# Substitutions in an antibody Fv against a Hymenobacter DUF4279 protein

Target, a DUF4279 domain-containing protein from Hymenobacter: MKYYRLYIGYDKPGFETYDAITQLLGVVPEPWEKHWFSSEQPDSWSYLVVSDDEAPYFDFINIFLDLLEPKLDALLQLGVEKECISLSITYLYTHQCALGFDAQEMLRLGRSGVGLSIDCHEEKDKAR

Starting Fv: VH: EVTLKESGPALVKPTQTLTLTCTFSGFSLSDENMIAGWIRQPPGKALEWLANIWQYDNKYYNPSLKNRLTISKDTSKNQVVLTMTNMDPVDTATYYCARLVGINFDVWGQGTMVTVSS VL: DIQMTQSPSSLSASVGDRVTITCLASEDIFDVLAWYQQKPGKAPKLLIYAASKLQSGVPSRFSGSGSGTDYTLTISSLQPEDFATYYCQQNLLLSSTFGGGTKVEIK

Binder residues carry the prefix H: (heavy chain) or L: (light chain), and unprefixed residues belong to the target. Numbering is sequential along each chain and follows no antibody scheme.

The site centres on a helical stretch bearing D19, T22, Q23 and L24. In the starting design, CDR-H2 covers F15, D19 and T22, while CDR-H1 meets the loop residues V28 and P31. CDR-H3 and CDR-L3 converge on Q23, and CDR-L1 lies against L24, K71 and A74.

All structures, and all verdicts on whether binding rises, falls or holds, are computed rather than measured. Each step modifies the best design so far and is compared with it.

## The light-chain loops and CDR-H3

Step 1 combines V to A at position L:32 with S to N at position L:95, and predicted binding is far weaker. L:V32 rests against L24, whereas L:S95 only grazes Q23. The variant cannot be placed reliably on the target. Alanine may be too short to cover the leucine, although either substitution could be responsible. The starting design is retained.

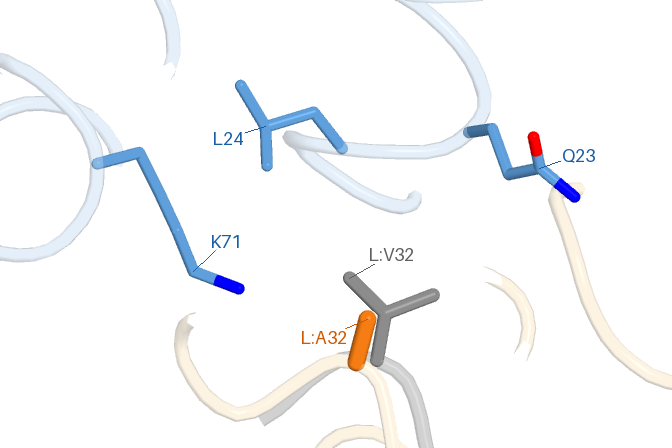
V to A at position L:32, with the old side chain in gray, the new one in orange, and target residues Q23, L24 and K71 in blue. These views use one predicted model apiece and draw its polar contacts as dashes; the text goes by what most predictions agree on, which may be fewer bonds.

Step 2, N to H at position H:33 with I to L at position H:103, comes out behind in the prediction. H:N33 lies against V28 and H:I103 against Q23. Histidine adds bulk and leucine moves a branch point, so either might disturb the fit, but there is no dependable model of the complex to show how.

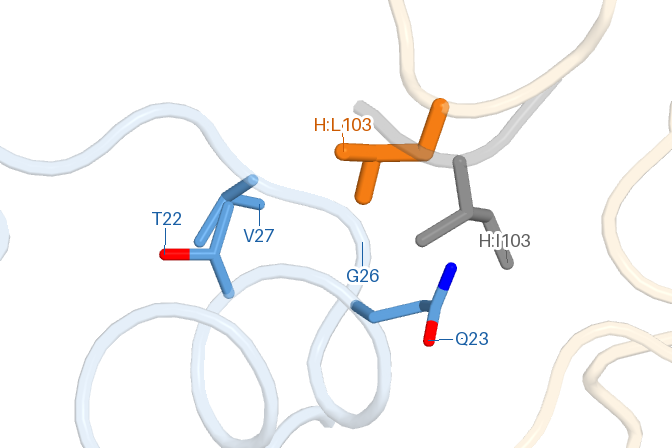
I to L at position H:103, beside target residues T22, Q23, G26 and V27.

Step 3 introduces I to P at position H:103 and F to Y at position L:30, and is superior by the score. H:P103 keeps the Q23 contact and also reaches G26. L:Y30 no longer packs against K71, but retains the backbone hydrogen bond to it and the contacts with L24 and A74, while adding a hydrogen bond to Q77. A stiffer CDR-H3 and the new tyrosine hydroxyl are both plausible contributors. Both substitutions are carried forward.

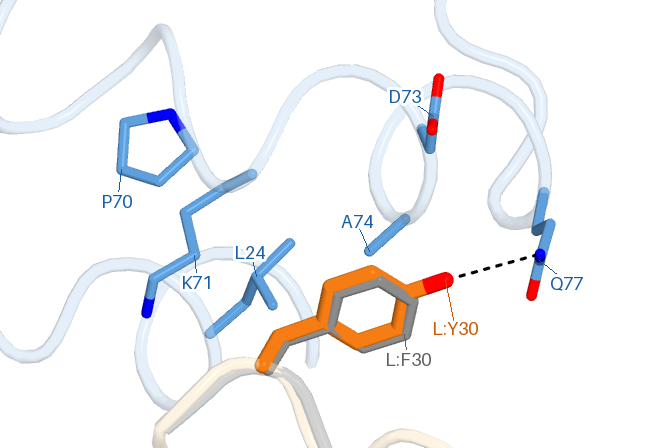
F to Y at position L:30, among target residues including L24, K71, A74 and Q77.

In step 4, N to D at position H:33 accompanies Y to F at position L:30, and the variant comes out far behind in the prediction. No trustworthy binding geometry emerges. Phenylalanine lacks the hydroxyl that reaches Q77, and aspartate would put a charge beside the nonpolar V28. Because L:F30 is accommodated in the starting design, the aspartate is the likelier cause, though it is not tested alone.

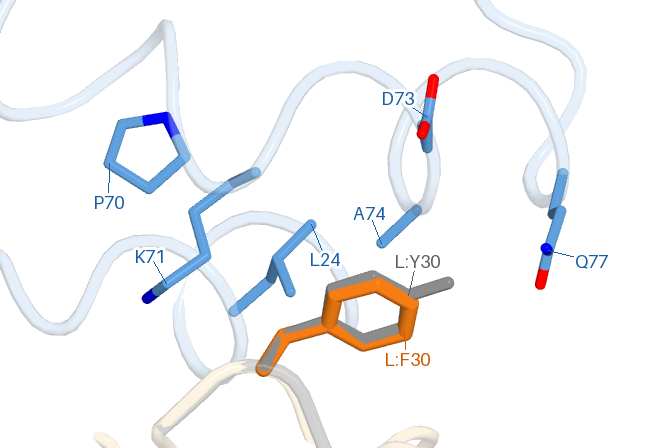
Y to F at position L:30, with target residues including L24, K71, A74 and Q77.

Step 5 pairs Y to N at position L:30 with L to D at position L:92 and is markedly inferior by the score. Beforehand, L:Y30 covers L24 and A74, and L:L92 sits at the edge of contact with Q23 and L24. The variant's placement is uncertain, but exchanging two large side chains for small polar ones probably deprives L24 of hydrophobic cover.

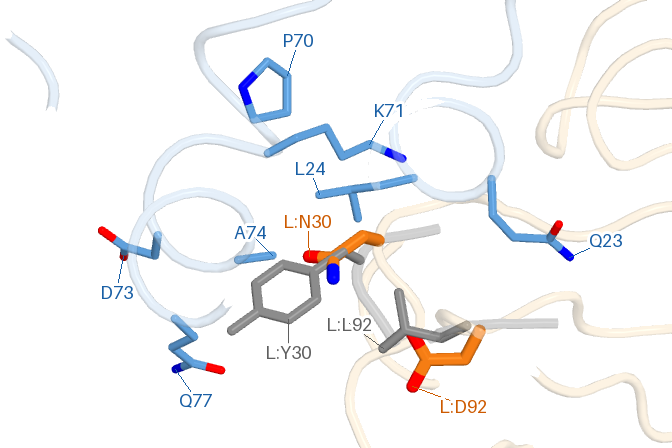
Y to N at position L:30 and L to D at position L:92, near target residues Q23, L24, K71 and A74.

## CDR-H2 and CDR-L3 along the helix

Step 6 makes one substitution, N to S at position H:58, and predicted binding is much stronger. Asparagine touches F15 and hydrogen-bonds to D19; serine keeps only the hydrogen bond in this model. The gain belongs to this substitution, yet the contacts do not explain it. A shorter donor may reach the carboxylate with less crowding. H:S58 joins the best design so far.

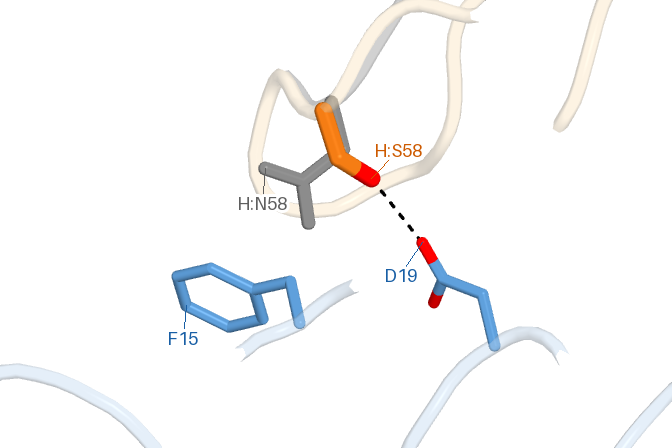
N to S at position H:58, next to target residues F15 and D19.

Step 7, M to L at position H:34 with N to Q at position L:91, leaves the prediction essentially level. Neither residue at H:34 makes a lasting target contact. L:N91 hydrogen-bonds to Q23, whereas the longer glutamine simply lies against it. That exchange appears tolerable in this pairing, but neither substitution is kept.

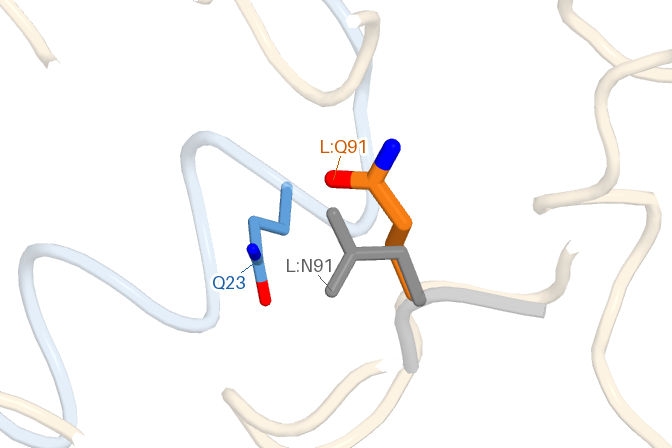
N to Q at position L:91, facing target residue Q23.

Step 8 changes S to H at position H:58 and is far inferior by the score. Histidine contacts F15 but loses the hydrogen bond to D19. Taken together, serine, asparagine and histidine suggest that this position suits a small group able to bond with the aspartate, and that touching F15 is no substitute.

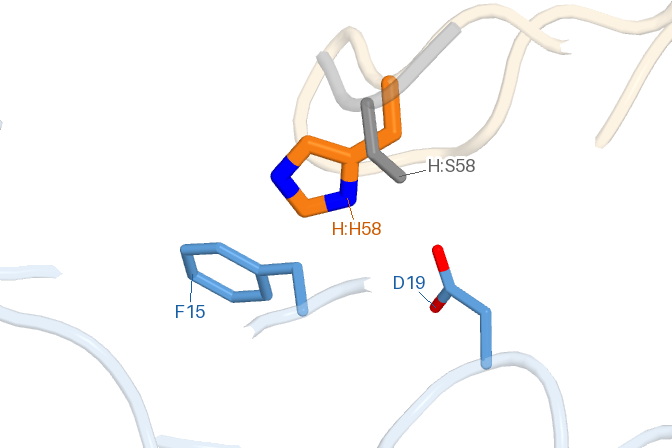
S to H at position H:58, with target residues F15 and D19.

With E to M at position H:32 and L to Y at position L:94, step 9 gives much weaker predicted binding. Methionine touches P31 just as glutamate does. L:L94 lies across E16, D19, A20 and Q23, and its backbone hydrogen-bonds to Q23; tyrosine keeps only the E16 and A20 contacts. These losses point to a ring too bulky for this face of the helix, although a contribution from methionine is not excluded.

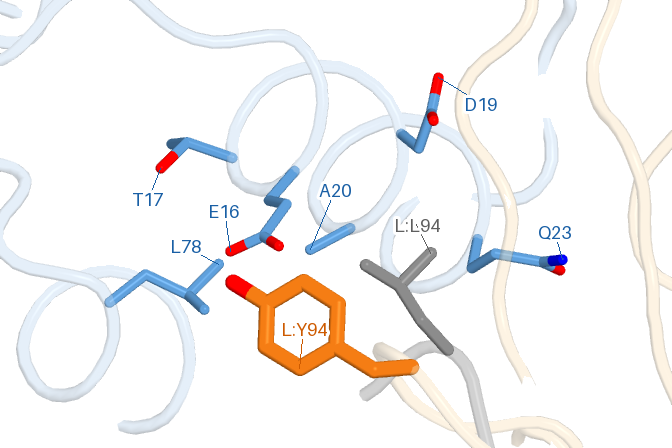
L to Y at position L:94, alongside target residues including E16, D19, A20 and Q23.

## The flanks and centre of the site

Step 10 combines E to I at position H:32 with V to W at position L:32 and falls far behind in the prediction. H:E32 contacts P31 and L:V32 contacts L24, on opposite flanks, but the replacements yield no reliable complex. Tryptophan may overfill a space that alanine underfills in step 1, with the caveat that both variants carry a second substitution.

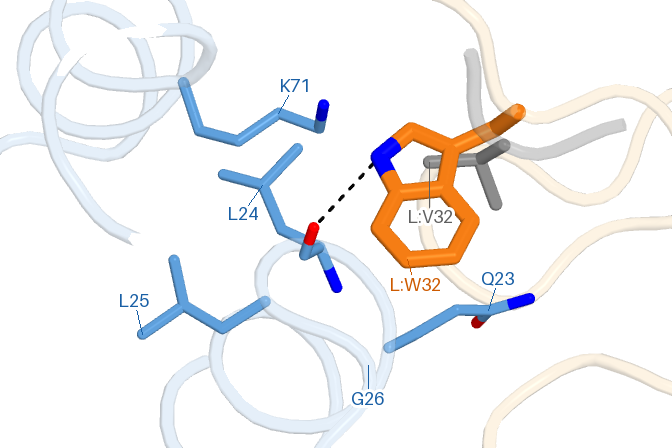
V to W at position L:32, near target residues Q23, L24, G26 and K71.

Step 11 makes Y to V at position H:56 and L to I at position L:94, and predicted binding is far weaker. H:Y56 nestles among F15, Y18 and W32 and hydrogen-bonds to the W32 backbone. Valine offers neither the ring nor the hydroxyl, and the β-branched isoleucine may fit less well than leucine over D19 and A20. Without a settled pose, both explanations remain conjecture.

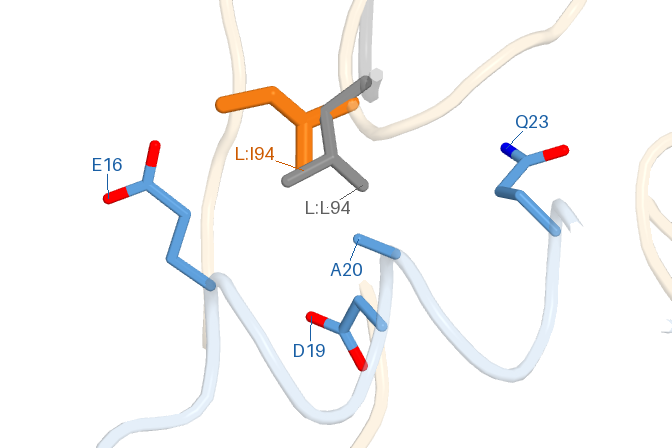
L to I at position L:94, with target residues E16, D19, A20 and Q23.

Step 12, G to P at position H:102 with L to T at position L:93, comes out ahead in the prediction. Glycine has no persistent target contact, whereas proline packs against T22 and V28. L:L93 merely brushes Q23 and L78, and threonine makes no stable contact.

The neighbours also adjust. H:P103 and L:N91 gain backbone hydrogen bonds to Q23, while the L:N91 side chain and the L:L94 backbone lose theirs, and L:L92 settles against L24. Proline plausibly adds nonpolar surface and restrains CDR-H3, though this step does not separate it from the threonine. Both substitutions are carried forward.

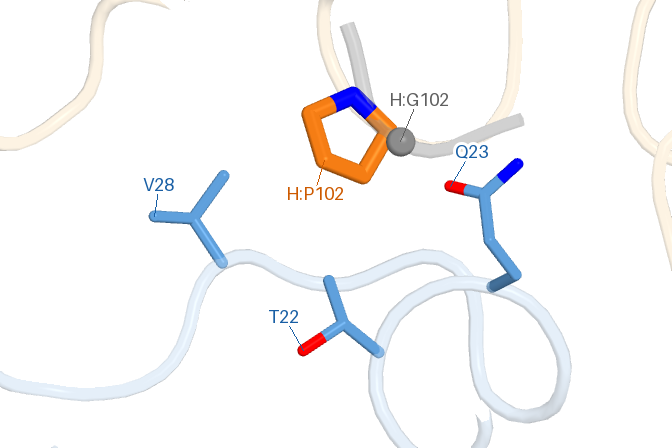
G to P at position H:102, beside target residues T22, Q23 and V28.

Step 13 pairs W to F at position H:54 with P to G at position H:102 and is inferior by the score. The smaller ring at H:54 keeps D19 and Q23 but loses T22. Glycine gives up V28 and only skims T22 and Q23. The H:P103 backbone bond to Q23 disappears as the L:N91 side-chain bond returns. This partial reversal of step 12 is consistent with H:P102 organizing the contacts around Q23.

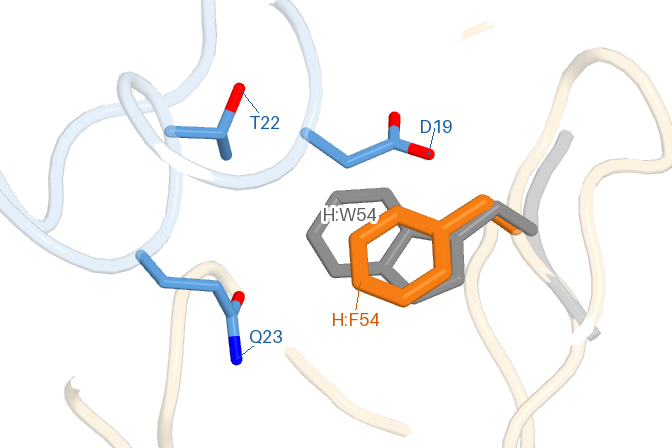
W to F at position H:54, with target residues D19, T22 and Q23.

In step 14, E to P at position H:32 and V to L at position L:32 leave predicted binding about unchanged. Leucine holds L24 and adds K71, and L:Y30 picks up D73. On the heavy chain, H:P32 lacks the P31 contact, H:P102 loses V28, and H:P103 loses both G26 and its backbone bond to Q23. Light-chain gains may offset heavy-chain losses. The pair is not adopted.

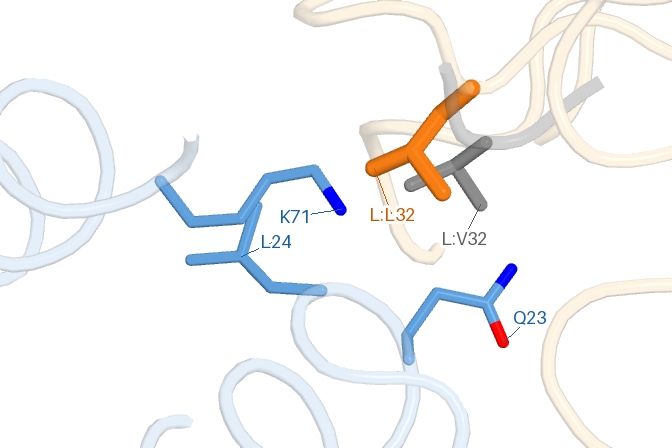
V to L at position L:32, next to target residues Q23, L24 and K71.

## The aromatic residues of CDR-H2

Step 15, W to F at position H:54 with K to E at position H:59, is roughly equal by the score and is not carried forward. Phenylalanine again loses T22, and L:Y30 slips off K71. Neither lysine nor glutamate at H:59 engages the target steadily. Unless the charge reversal compensates, phenylalanine costs little, which suggests that the decline in step 13 comes mainly from removing H:P102.

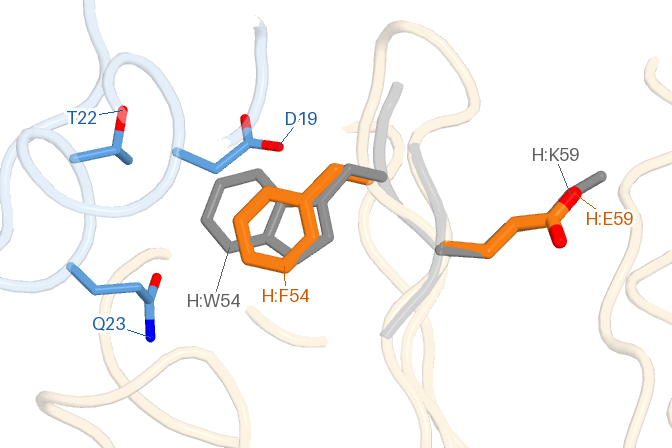
W to F at position H:54 and K to E at position H:59, shown with target residues D19, T22 and Q23.

Step 16 introduces Y to M at position H:56 and Y to I at position H:60, giving much weaker predicted binding. H:Y56 contacts F15 and W32 and bonds to the W32 backbone; H:Y60 contacts E16 and D19 and bonds to D19. No credible pose is obtained for the variant. Neither replacement has a ring or a hydroxyl, so packing and hydrogen bonding probably both suffer, but each tyrosine's share is unknown.

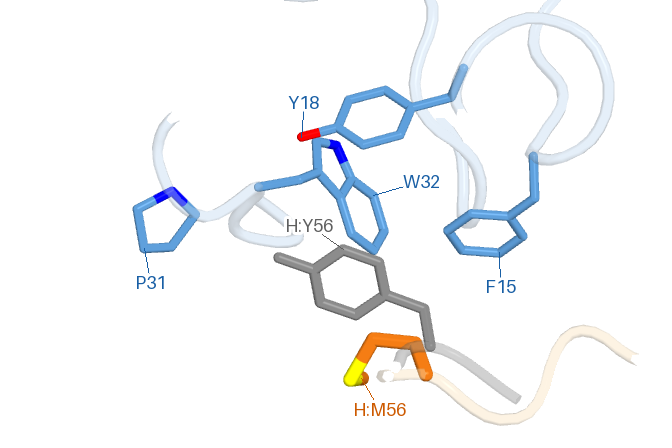
Y to M at position H:56, with the variant overlaid on the earlier design's pose near target residues F15, Y18, P31 and W32.

Step 17 combines W to F at position H:54 with P to L at position H:103 and comes out behind in the prediction. Phenylalanine once more gives up T22. Leucine retains G26, which H:P102 now also touches, but loses both the packing and the backbone bond to Q23. Since phenylalanine appears tolerated in step 15, losing the proline is the more likely cause.

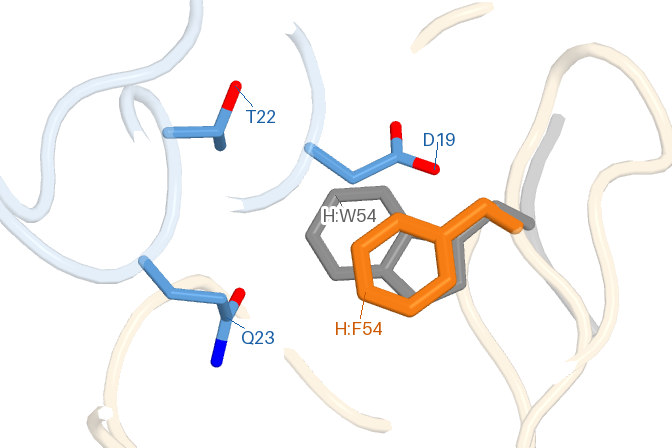
W to F at position H:54, beside target residues D19, T22 and Q23.

## The whole interface

The best design overall is that of step 12: VH: EVTLKESGPALVKPTQTLTLTCTFSGFSLSDENMIAGWIRQPPGKALEWLANIWQYDSKYYNPSLKNRLTISKDTSKNQVVLTMTNMDPVDTATYYCARLVPPNFDVWGQGTMVTVSS VL: DIQMTQSPSSLSASVGDRVTITCLASEDIYDVLAWYQQKPGKAPKLLIYAASKLQSGVPSRFSGSGSGTDYTLTISSLQPEDFATYYCQQNLTLSSTFGGGTKVEIK

It differs from the start by H:S58, H:P102, H:P103, L:Y30 and L:T93. Its predicted binding is far stronger than that of the starting design, and its interface is modelled with confidence.

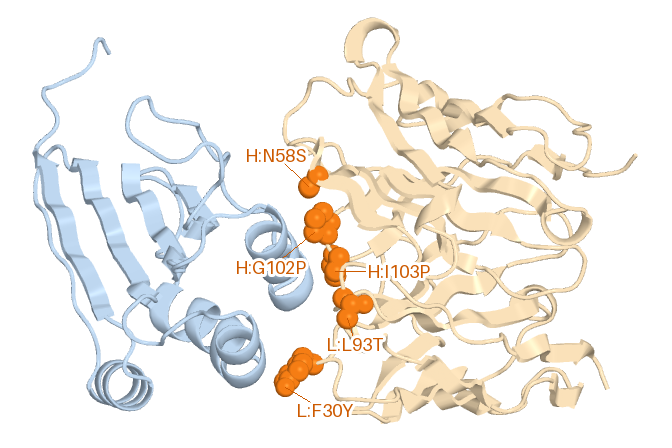
The whole final complex, with the target in pale blue, the binder in pale orange, and side chains that differ from the start as orange spheres.

At the centre of the site, the predictions favor a small hydrogen-bond donor at H:58 facing D19, where serine is the only improvement isolated by a single substitution. They also favor prolines at H:102 and H:103, which cover T22, Q23, G26 and V28 while the backbones of H:P103 and L:N91 bond to Q23. H:54 appears to accept either tryptophan or phenylalanine.

On the flanks, where the evidence comes from paired substitutions, the favored designs keep tyrosines at H:56 and H:60, leucine at L:94 and asparagine at H:33. They surround L24 with hydrophobic surface: an aromatic ring at L:30, valine or leucine at L:32, and leucine at L:92. The bond from L:Y30 to Q77 is absent from the final model, so its packing is the more consistent feature.

The predictions disfavor histidine at H:58 and, less directly, removal of the CDR-H3 prolines or the two contacting CDR-H2 tyrosines, a very small or very large residue at L:32, a bulkier or β-branched one at L:94, and aspartate facing the nonpolar V28 or L24.